The binder covered a surface of strands and loops on WD repeat-containing protein DWA2 from Arabidopsis thaliana, where aromatic side chains lay among acidic, basic and small polar ones. All structures and outcomes described here were computed from models of the binding interface, and none was measured.

Target sequence: MQGGSSGIGYGLKYQARCISDVKADRDHTSFLTGTLSLKEENEVHLLRLSSGGSELLCEGLFSHPNEIWDLASSPFDQRIFSTVFSTGDSYGAAIWQIPEPYGQSNSSTLECVASLDAHVGKINCVLWCPSGNSDKLISMDEQNLVFWSLDSSKKSAEVLSKESAGMRHSLSGGAWNPHDVNSVAATSESSIQFWDLRTMKKNNSIERAHVRNVDYNLKREHILVSADDESGIHLWDLRKTKFPVQELPGHTHWTWAVRCNPEYEELILSVGTDSAVNLWFASASSEHKTSESPVEASRQRVNPLLNSYTDYEDSVYGLAWSSREPWIFASLSYDGRVVIESVKPFLPRR

Starting binder, a 115-residue nanobody (VHH): QLQLVESGGGLVQAGGSLRLSCTASGRTYEMGWFRQGPGKEREFVASISGSGGSTYYADSVKGRFTISRDNAKNTLYLQMNSLKSEDTAVYYCAAEGWSYGLDSWGKGTRVTVSS

In silico complex, binder last:
């Protein structure tokens, strides 16, 4: 494993916006990524980190008919993933299956398992249920959430429910709560909305403009992290959402995405349109503490930035931790450069 | 909601130059230029990343056209040199607004190249 500016690289031939950890691959640290070439056919690449950790190997190369704007691997089946894509005149989303044999370099045509066709508007994201009942999906367009049940054997997706988020909120993305599979956070231009999937109603919101991305902390049950275009990164205790419990500086331009580490609850990665990846240490306090002591005030001013990775030629849009090796992450810049880094030098001792 | 206004089109002799501009009413990420010639389908001309770090060109314009942007002014540019009669088209500005995808479009500006 190489650290620092000498991270492991892999080049897509075309522009790209999305990369996903293949959580269901129990044998290898793997990622899926896809292209959004405006000139050429598009591709999905299945990438595997070598057993020695010294290179990133393409284990599958698949044609995709459309520009890929978002991609997510199923948390339960390494062969199943979703894409959100452009078809020239419109946008769509579909569920795909990687043909057998999995993980043996091939260029076979992907099999479409289901099209998510209950939307009138542009589909912005697809979220997979993170645990327990892995046949459930959420898709969002600018105004609606659609809750789906996927049946891979019948190659169909059934609408379980559909609900409007309101005309003024223009949904853009979200995250599924790993601690409560009935709860989803949805982002919009004006707020973060919290939805109860049993009732399909909003039961809370955080009013904050231009929140681009959110992620739940996998270890701190009530902590949500948000990234916005204006002031970077905020940590929220969902039991008391009036004020954030912590702020991190973010990026010198727009913070595009934020990801909590799946094992090390203090570690947060962010990427931005300043061509940087930043590794943050978020203090352990999940309580709404007030400090009257100079010592506590001094400790709260410790620099939370552990490292900044800046050897990129364009905006960094893609970001994924490896669930299998949680000290490893992949990043993706718009020019198609995938980089694998290890954060082992920055891990807290356990 | 996101509004795009092109300008700078006009009549020009073959071999000449024009500079197109597109001003956006708000925040933009990726941006690009497309064109539609008489009786033809709309085609890609050039695109530029949100940061301005990466540029992409159709083969037919590579080396002759230059795309650039000024994020402080929310303005996209297309410098067109060595113009040919084949470049005659309505040129459209496209941008990614809050939602991803190049789905915000201007009304276009006409470029006519006479020989």
């Amino acid at each position: 494993m190489q650290g620092g500016s000498s991270g492991i690289g892999y080049g897509l031939k075309y522009q790209a916006r999305c990369i996903s950890d293949v959580k269901a691959d129990r044998d290898h640290t793997s990622f899926l990524t896809g292209t959004l070439s405006l000139k050429e056919e598009n591709e999905v690449h299945l990438l595997r980190l070598s057993s020695g950790g010294s290179e990133l190997l393409c284990e599958g190369l698949f044609s995709h008919p459309n520009e890929i704007w978002d991609l997510a691997s199923s948390p339960f089946d390494q062969r199943i993933f979703s894409t959100v894509f452009s078809t020239g005149d419109s946008y769509g989303a579909a569920i795909w299956q990687i043909p057998e044999p999995y993980g043996q370099s091939n260029s076979s045509t992907l099999e479409c398992v289901a099209s998510l066709d209950a939307h009138v508007g542009k589909i912005n994201c697809v979220l997979w249920c993170p645990s327990g009942n892995s046949d459930k999906l959420i898709s969002m367009d600018e105004q609606n959430l659609v809750f789906w049940s996927l049946d891979s054997s019948k190659k169909s997706a059934e609408v379980l429910s559909k609900e409007s988020a309101g005309m003024r909120h223009s949904l853009s993305g979200g995250a599924w709560n790993p601690h409560d599979v009935n709860s989803v956070a949805a982002t919009s231009e004006s707020s973060i909305q919290f939805w109860d999937l049993r009732t399909m109603k909003k039961n809370n919101s955080i009013e904050r403009a231009h929140v681009r991305n959110v992620d739940y902390n996998l270890k701190r049950e009530h902590i949500l992290v948000s990234a916005d275009d204006e002031s970077g990164i905020h940590l929220w205790d969902l039991r008391k959402t009036k004020f954030p419990v912590q702020e991190l500086p973010g990026h010198t331009h727009w913070t595009w995405a934020v990801r909590c580490n799946p094992e090390y609850e203090e570690l947060i990665l962010s990427v931005g349109t300043d061509s940087a990846v930043n590794l943050w240490f978020a203090s352990a306090s999940s309580e709404h503490k007030t400090s009257e002591s100079p010592v506590e005030a001094s400790r709260q001013r410790v620099n939370p930035l552990l490292n900044s990775y800046t050897d990129y030629e364009d905006s960094v849009y893609g970001l994924a931790w490896s669930s299998r090796e949680p000290w490893i992450f992949a990043s993706l810049s718009y020019d198609g450069r995938v980089v694998i880094e290890s954060v082992k030098p920055f891990l807290p001792r356990r | 909601q996101l509004q795009l206004v092109e300008s700078g089109g006009g009549l020009v002799q073959a071999g000449g130059s024009l500079r197109l501009s597109c001003t956006a009413s708000g925040r933009t990420y990726e941006m690009g230029w497309f064109r539609q010639g008489p009786g033809k389908e709309r085609e890609f001309v050039a695109s530029i990343s949100g940061s301005g770090g990466s540029t992409y060109y159709a083969d037919s314009v590579k080396g002759r056209f230059t795309i650039s942007r000024d994020n402080a002014k929310n303005t996209l540019y297309l410098q067109m040199n060595s113009l040919k009669s084949e470049d005659t088209a309505v040129y459209y500005c496209a941008a990614e607004g809050w939602s991803y995808g190049l789905d915000s479009w201007g009304k276009g500006t006409r470029v006519t190249v006479s020989s």

Residues are numbered sequentially along each chain, without an antibody scheme. Initially, binder Arg27 and Tyr29 met target Asp229 and Trp254, binder Trp98 lay against target His210 to Arg212, and binder Tyr100 rested on target Trp69. Binder Ser49 and Ser54 hydrogen-bonded to target Asp314. Each variant was made from, and compared with, the best design to that point, termed the parent sequence.

## Variant 1: Ser47Trp

The predicted affinity conferred by Ser47Trp probably trailed that of the parent sequence. Binder Ser47 had no persistent target contact, whereas tryptophan reached target Tyr334. Binder Glu30, however, exchanged target Tyr334 for Tyr317 and lost its salt bridge to target Arg17. The bulky ring may have displaced existing interactions, and it was not retained.

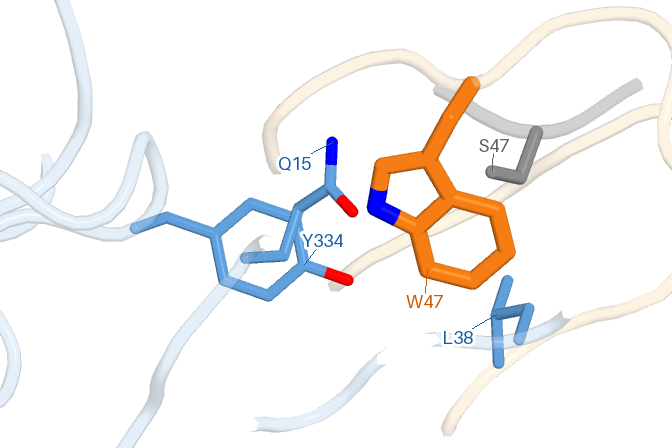
Ser47Trp near target Gln15, Leu38 and Tyr334, with the old side chain gray, the new one orange and target residues blue. Throughout, dashed lines are the polar contacts of just the one model drawn; the description keeps to bonds found in a majority of the models.

## Variant 2: Glu30Tyr and Gly53Lys

Under Glu30Tyr and Gly53Lys, modelled binding was worse. Binder Tyr30 touched target Leu38 and Tyr334 but, being neutral, could not replace the salt bridge to target Arg17. Binder Lys53 leaned on target Ser275 and Glu313, where glycine had made little contact. Binder Arg27 also lost its salt bridges to target Asp229 and Glu230. Lost charge pairing may have outweighed the added packing, and both changes were discarded.

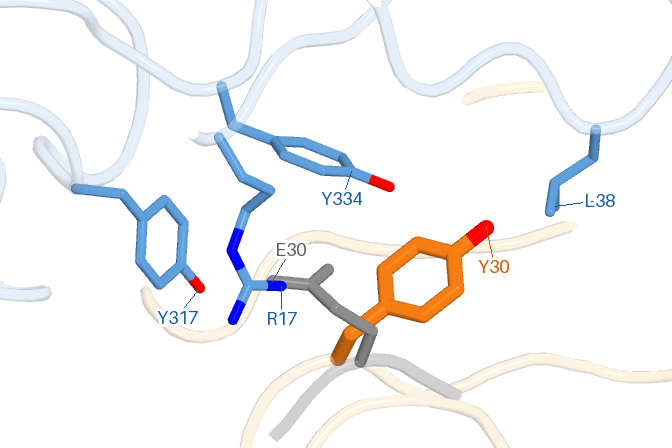
Glu30Tyr beside target Arg17, Leu38, Tyr317 and Tyr334.

## Variant 3: Ser49Asn, Gly50Pro and Ser99Asn

In the Ser49Asn, Gly50Pro and Ser99Asn mutant, predicted binding was enhanced. Binder Asn49 kept serine's hydrogen bond to target Asp314 and also bonded to Ser315. Binder Pro50 settled against target Trp254 and Thr273, offering a nonpolar ring and a rigidity that glycine lacked. Binder Asn99 hydrogen-bonded to target Asn124, Glu142 and Ser170, a region serine had only grazed. Binder Glu30 lost its salt bridge to target Arg17. The comparison did not separate the three changes, which all entered the parent sequence.

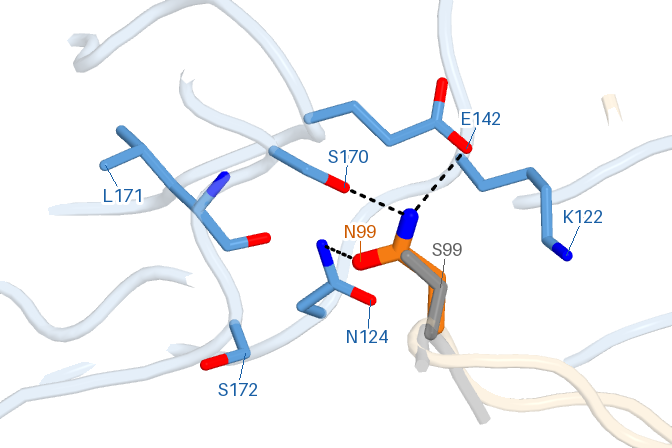
Ser99Asn among target Lys122, Asn124, Glu142 and Ser170.

## Variant 4: Ser51Tyr

Bearing Ser51Tyr, the binder was predicted to bind less strongly. Tyrosine stayed against target His253 but lost serine's hydrogen bond to the backbone of target Thr273, and neighbouring binder Pro50 also left that threonine. A short side chain apparently suited this close approach to the backbone better, and Ser51 was kept.

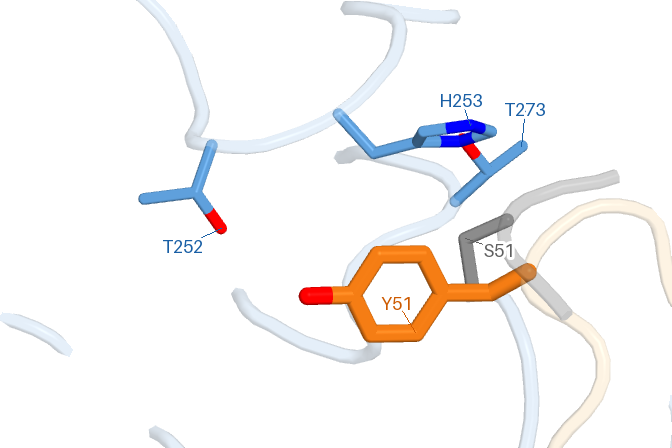
Ser51Tyr beside target Thr252, His253 and Thr273.

## Variant 5: Asn49Ser, Ala95Arg and Asn99Ser

Asn49Ser, Ala95Arg and Asn99Ser, compared with the parent sequence, were predicted to reduce affinity greatly. Binder Ser49 only brushed target Asp314 and Ser315, to which asparagine had hydrogen-bonded. Binder Ser99 held target Glu142 but released Asn124 and Ser170. Neither alanine nor arginine at binder position 95 engaged the target consistently, so contacts could not explain any effect there. The set was rejected with no single cause established.

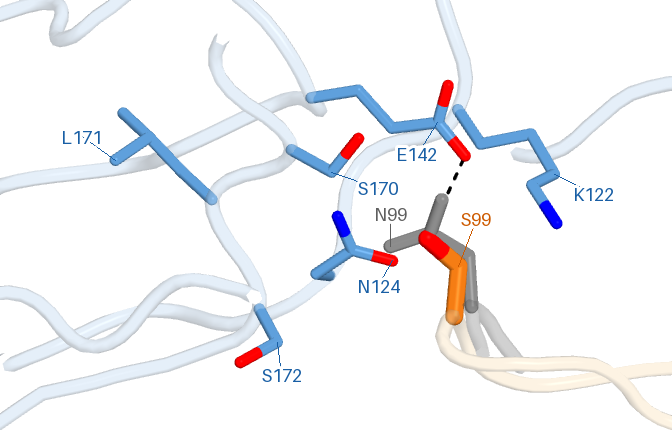
Asn99Ser with target Asn124, Glu142 and Ser170.

## Variant 6: Glu30Asp, Asn49Ser and Pro50Gly

Once Glu30Asp, Asn49Ser and Pro50Gly were introduced, the binder was expected to bind far more loosely. In the parent sequence, binder Glu30 had contacted target Tyr317 and Tyr334, binder Asn49 target Asp314 and Ser315, and binder Pro50 target Trp254 and Thr273. The variant could not be placed reliably, leaving its contacts unknown. Shorter side chains and a more flexible loop were plausible causes. None of the changes was kept.

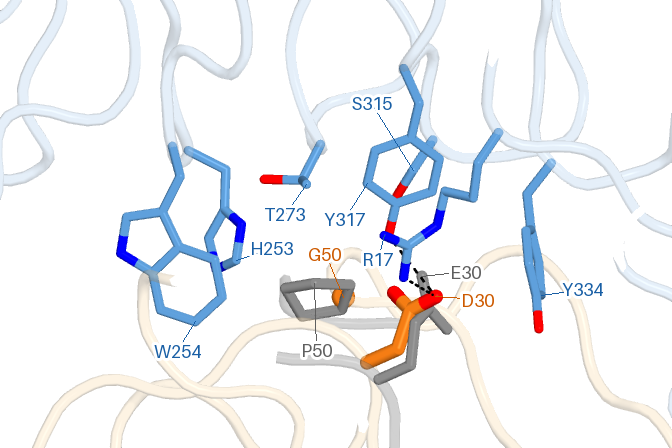
Glu30Asp and Pro50Gly with target Trp254, Thr273, Tyr317 and Tyr334.

## Variant 7: Ser104Tyr

The computed affinity conferred by Ser104Tyr slightly exceeded that of the parent sequence. Neither side chain made lasting contact with the target, so the interface offered no explanation. Binder Tyr104 was carried forward.

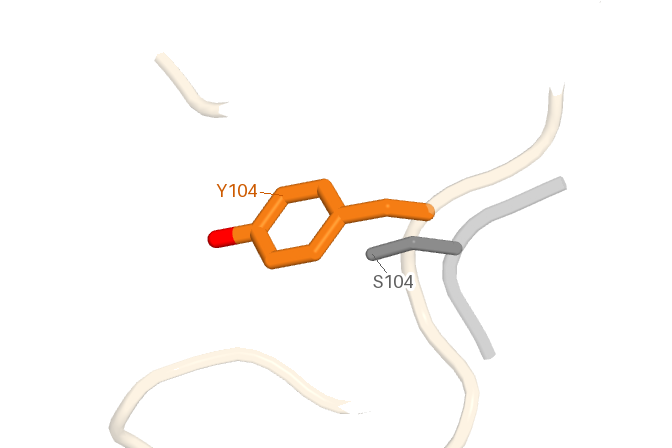
Ser104Tyr, with no target residue near enough to be drawn.

## Variant 8: Ser51Thr and Asn99Ser

Under Ser51Thr and Asn99Ser, predicted binding was essentially unaffected. Binder Thr51 remained against target His253 without the hydrogen bond to the target Thr273 backbone. Binder Ser99 bonded to target Glu142 but no longer to Asn124 or Ser170. These bonds were perhaps dispensable, or offset by new packing of binder Tyr100 against target Val84 and Tyr91. The parent sequence stood.

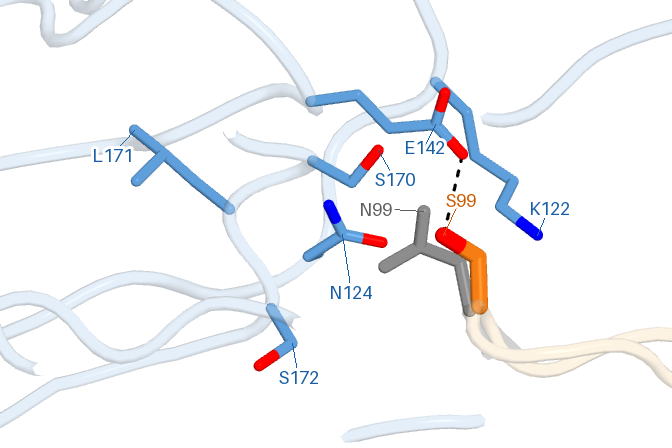
Asn99Ser near target Asn124, Glu142 and Ser170.

## Variant 9: Ala95Thr and Asn99Ser

In the Ala95Thr and Asn99Ser mutant, modelled binding was diminished. Binder Ser99 again retained only target Glu142 as a partner, and binder Thr95, like alanine, made no stable target contact. Since Asn99Ser had been tolerated in variant 8, an indirect effect of enlarging position 95 seemed the likelier cause, although it was not isolated. Both changes were dropped.

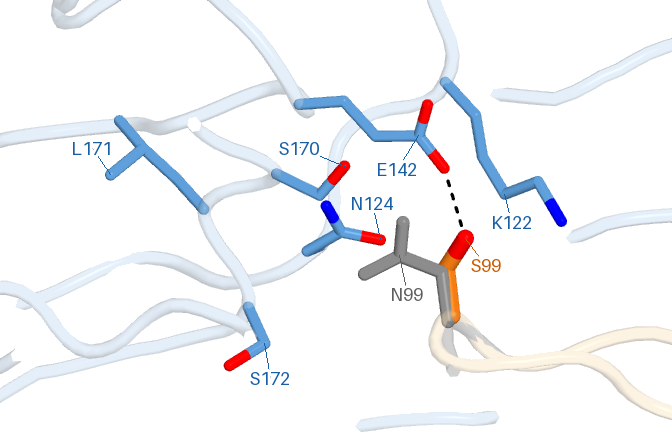
Asn99Ser alongside target Lys122, Asn124 and Glu142.

## Variant 10: Ser47Arg

Bearing Ser47Arg, the binder was predicted to bind more strongly. Where serine had been out of regular contact, arginine lay against target Gln15 and Tyr334 and formed a salt bridge with target Asp314. Binder Asn49 traded its hydrogen bond to that aspartate for one to the target Thr273 backbone. A long, flexible, positive side chain appeared well matched to an acid beside an aromatic ring. Arg47 joined the parent sequence.

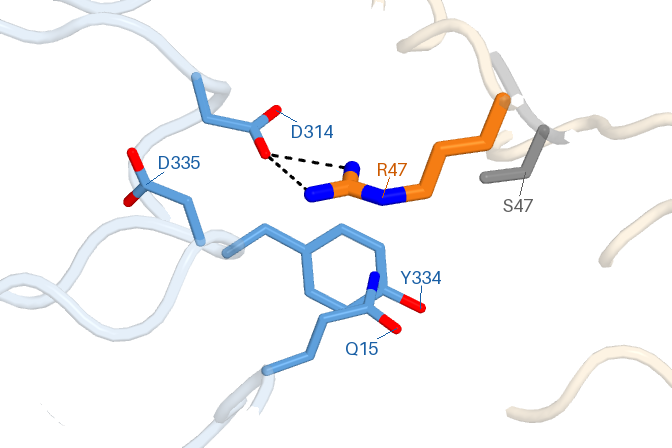
Ser47Arg with target Gln15, Asp314, Tyr334 and Asp335.

## Variant 11: Asn99Ser

Asn99Ser, compared with the parent sequence, was predicted to leave affinity about the same. In this background binder Asn99 contacted only target Glu142. Serine preserved that hydrogen bond and also touched target Lys122, suggesting that either small polar residue sufficed. Asn99 remained.

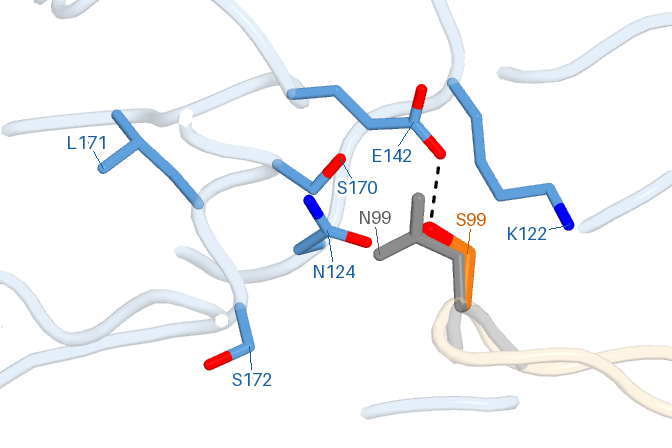
Asn99Ser beside target Lys122, Asn124 and Glu142.

## Variant 12: Arg47Glu and Ser54Asn

Once Arg47Glu and Ser54Asn were introduced, the binder was expected to bind much more loosely. Binder Glu47 hydrogen-bonded to target Tyr334 but lost the salt bridge to target Asp314. Binder Asn54 bonded to that aspartate in place of target Ser275 and the Glu313 backbone. Reversing the charge beside an acidic patch was a likely cause, though not tested alone. Neither change was retained.

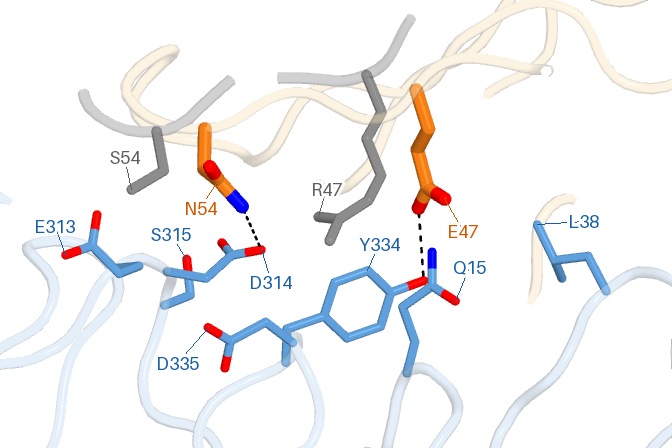
Arg47Glu and Ser54Asn near target Glu313, Asp314, Tyr334 and Asp335.

## Variant 13: Pro50Gln and Ser54Tyr

The predicted affinity conferred by Pro50Gln and Ser54Tyr fell far below that of the parent sequence. Binder Pro50 had rested on target Trp254 and Thr273, and binder Ser54 had fitted against target Ser275, Glu313 and Asp314. No dependable binding geometry emerged for the variant, so crowding and lost rigidity remained conjectures. The parent sequence was unchanged.

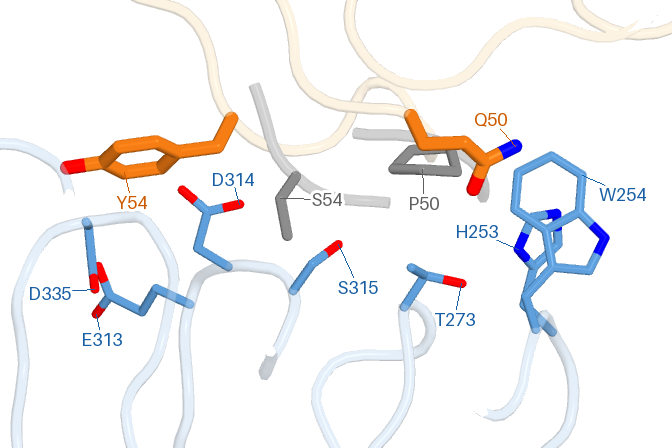
Pro50Gln and Ser54Tyr with target Trp254, Thr273, Glu313 and Asp314.

## Variant 14: Arg47Ser, Ser54Asn and Asn99Ser

Under Arg47Ser, Ser54Asn and Asn99Ser, computed binding was worse. Binder Ser47 gave up arginine's contacts with target Gln15, Asp314 and Tyr334. Binder Asn54 reproduced serine's interactions, and binder Ser99 hydrogen-bonded to target Asn124 as well as Glu142. Together with variants 10 and 11, this pointed to the missing arginine as the probable cause. The changes were discarded.

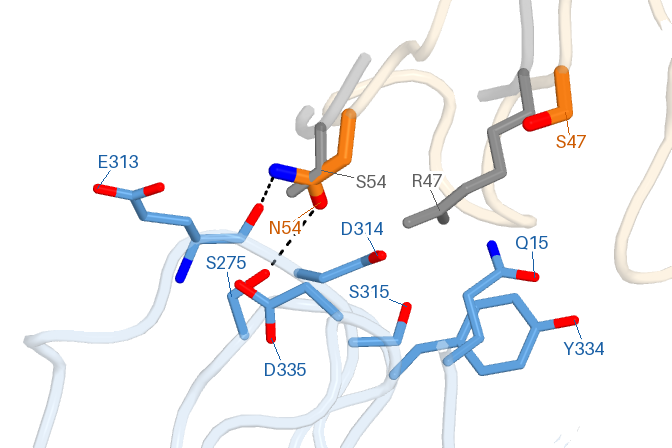
Ser54Asn and Arg47Ser with target Gln15, Ser275, Glu313, Asp314 and Tyr334.

## Final design and target preferences

The best design was variant 10, carrying Ser47Arg, Ser49Asn, Gly50Pro, Ser99Asn and Ser104Tyr. It was predicted to bind far better than the starting nanobody, through a confidently modelled interface.

Final sequence: QLQLVESGGGLVQAGGSLRLSCTASGRTYEMGWFRQGPGKEREFVARINPSGGSTYYADSVKGRFTISRDNAKNTLYLQMNSLKSEDTAVYYCAAEGWNYGLDYWGKGTRVTVSS

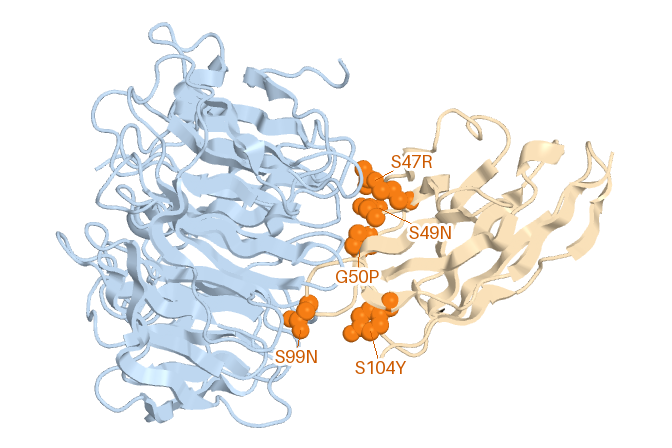
The final complex, with the target pale blue, the binder pale orange and side chains differing from the start as orange spheres.

Much of the interface rested on binder residues that were never varied. Binder Tyr29, Trp98 and Tyr100 supplied aromatic packing around target Trp254, His210 and Trp69, respectively. Salt bridges joined binder Arg27 to target Asp229 and Glu230, binder Glu96 to target Arg17, and binder Asp103 to target Lys122.

Among the varied binder positions, the predictions most clearly favored a long, positive side chain at 47, facing target Asp314. They also favored hydrogen-bonding Asn49 together with compact, rigid Pro50 against target Trp254, although neither was tested alone, and slightly favored Tyr104. Small polar residues suited binder positions 51, 54 and 99, with serine and asparagine about equal at 99. The predictions disfavored tyrosine at 51 and probably tryptophan at 47. On the evidence of combined changes only, they also argued against an acid at 47, an aromatic ring at 54, enlarging Ala95, and replacing Glu30 or Pro50.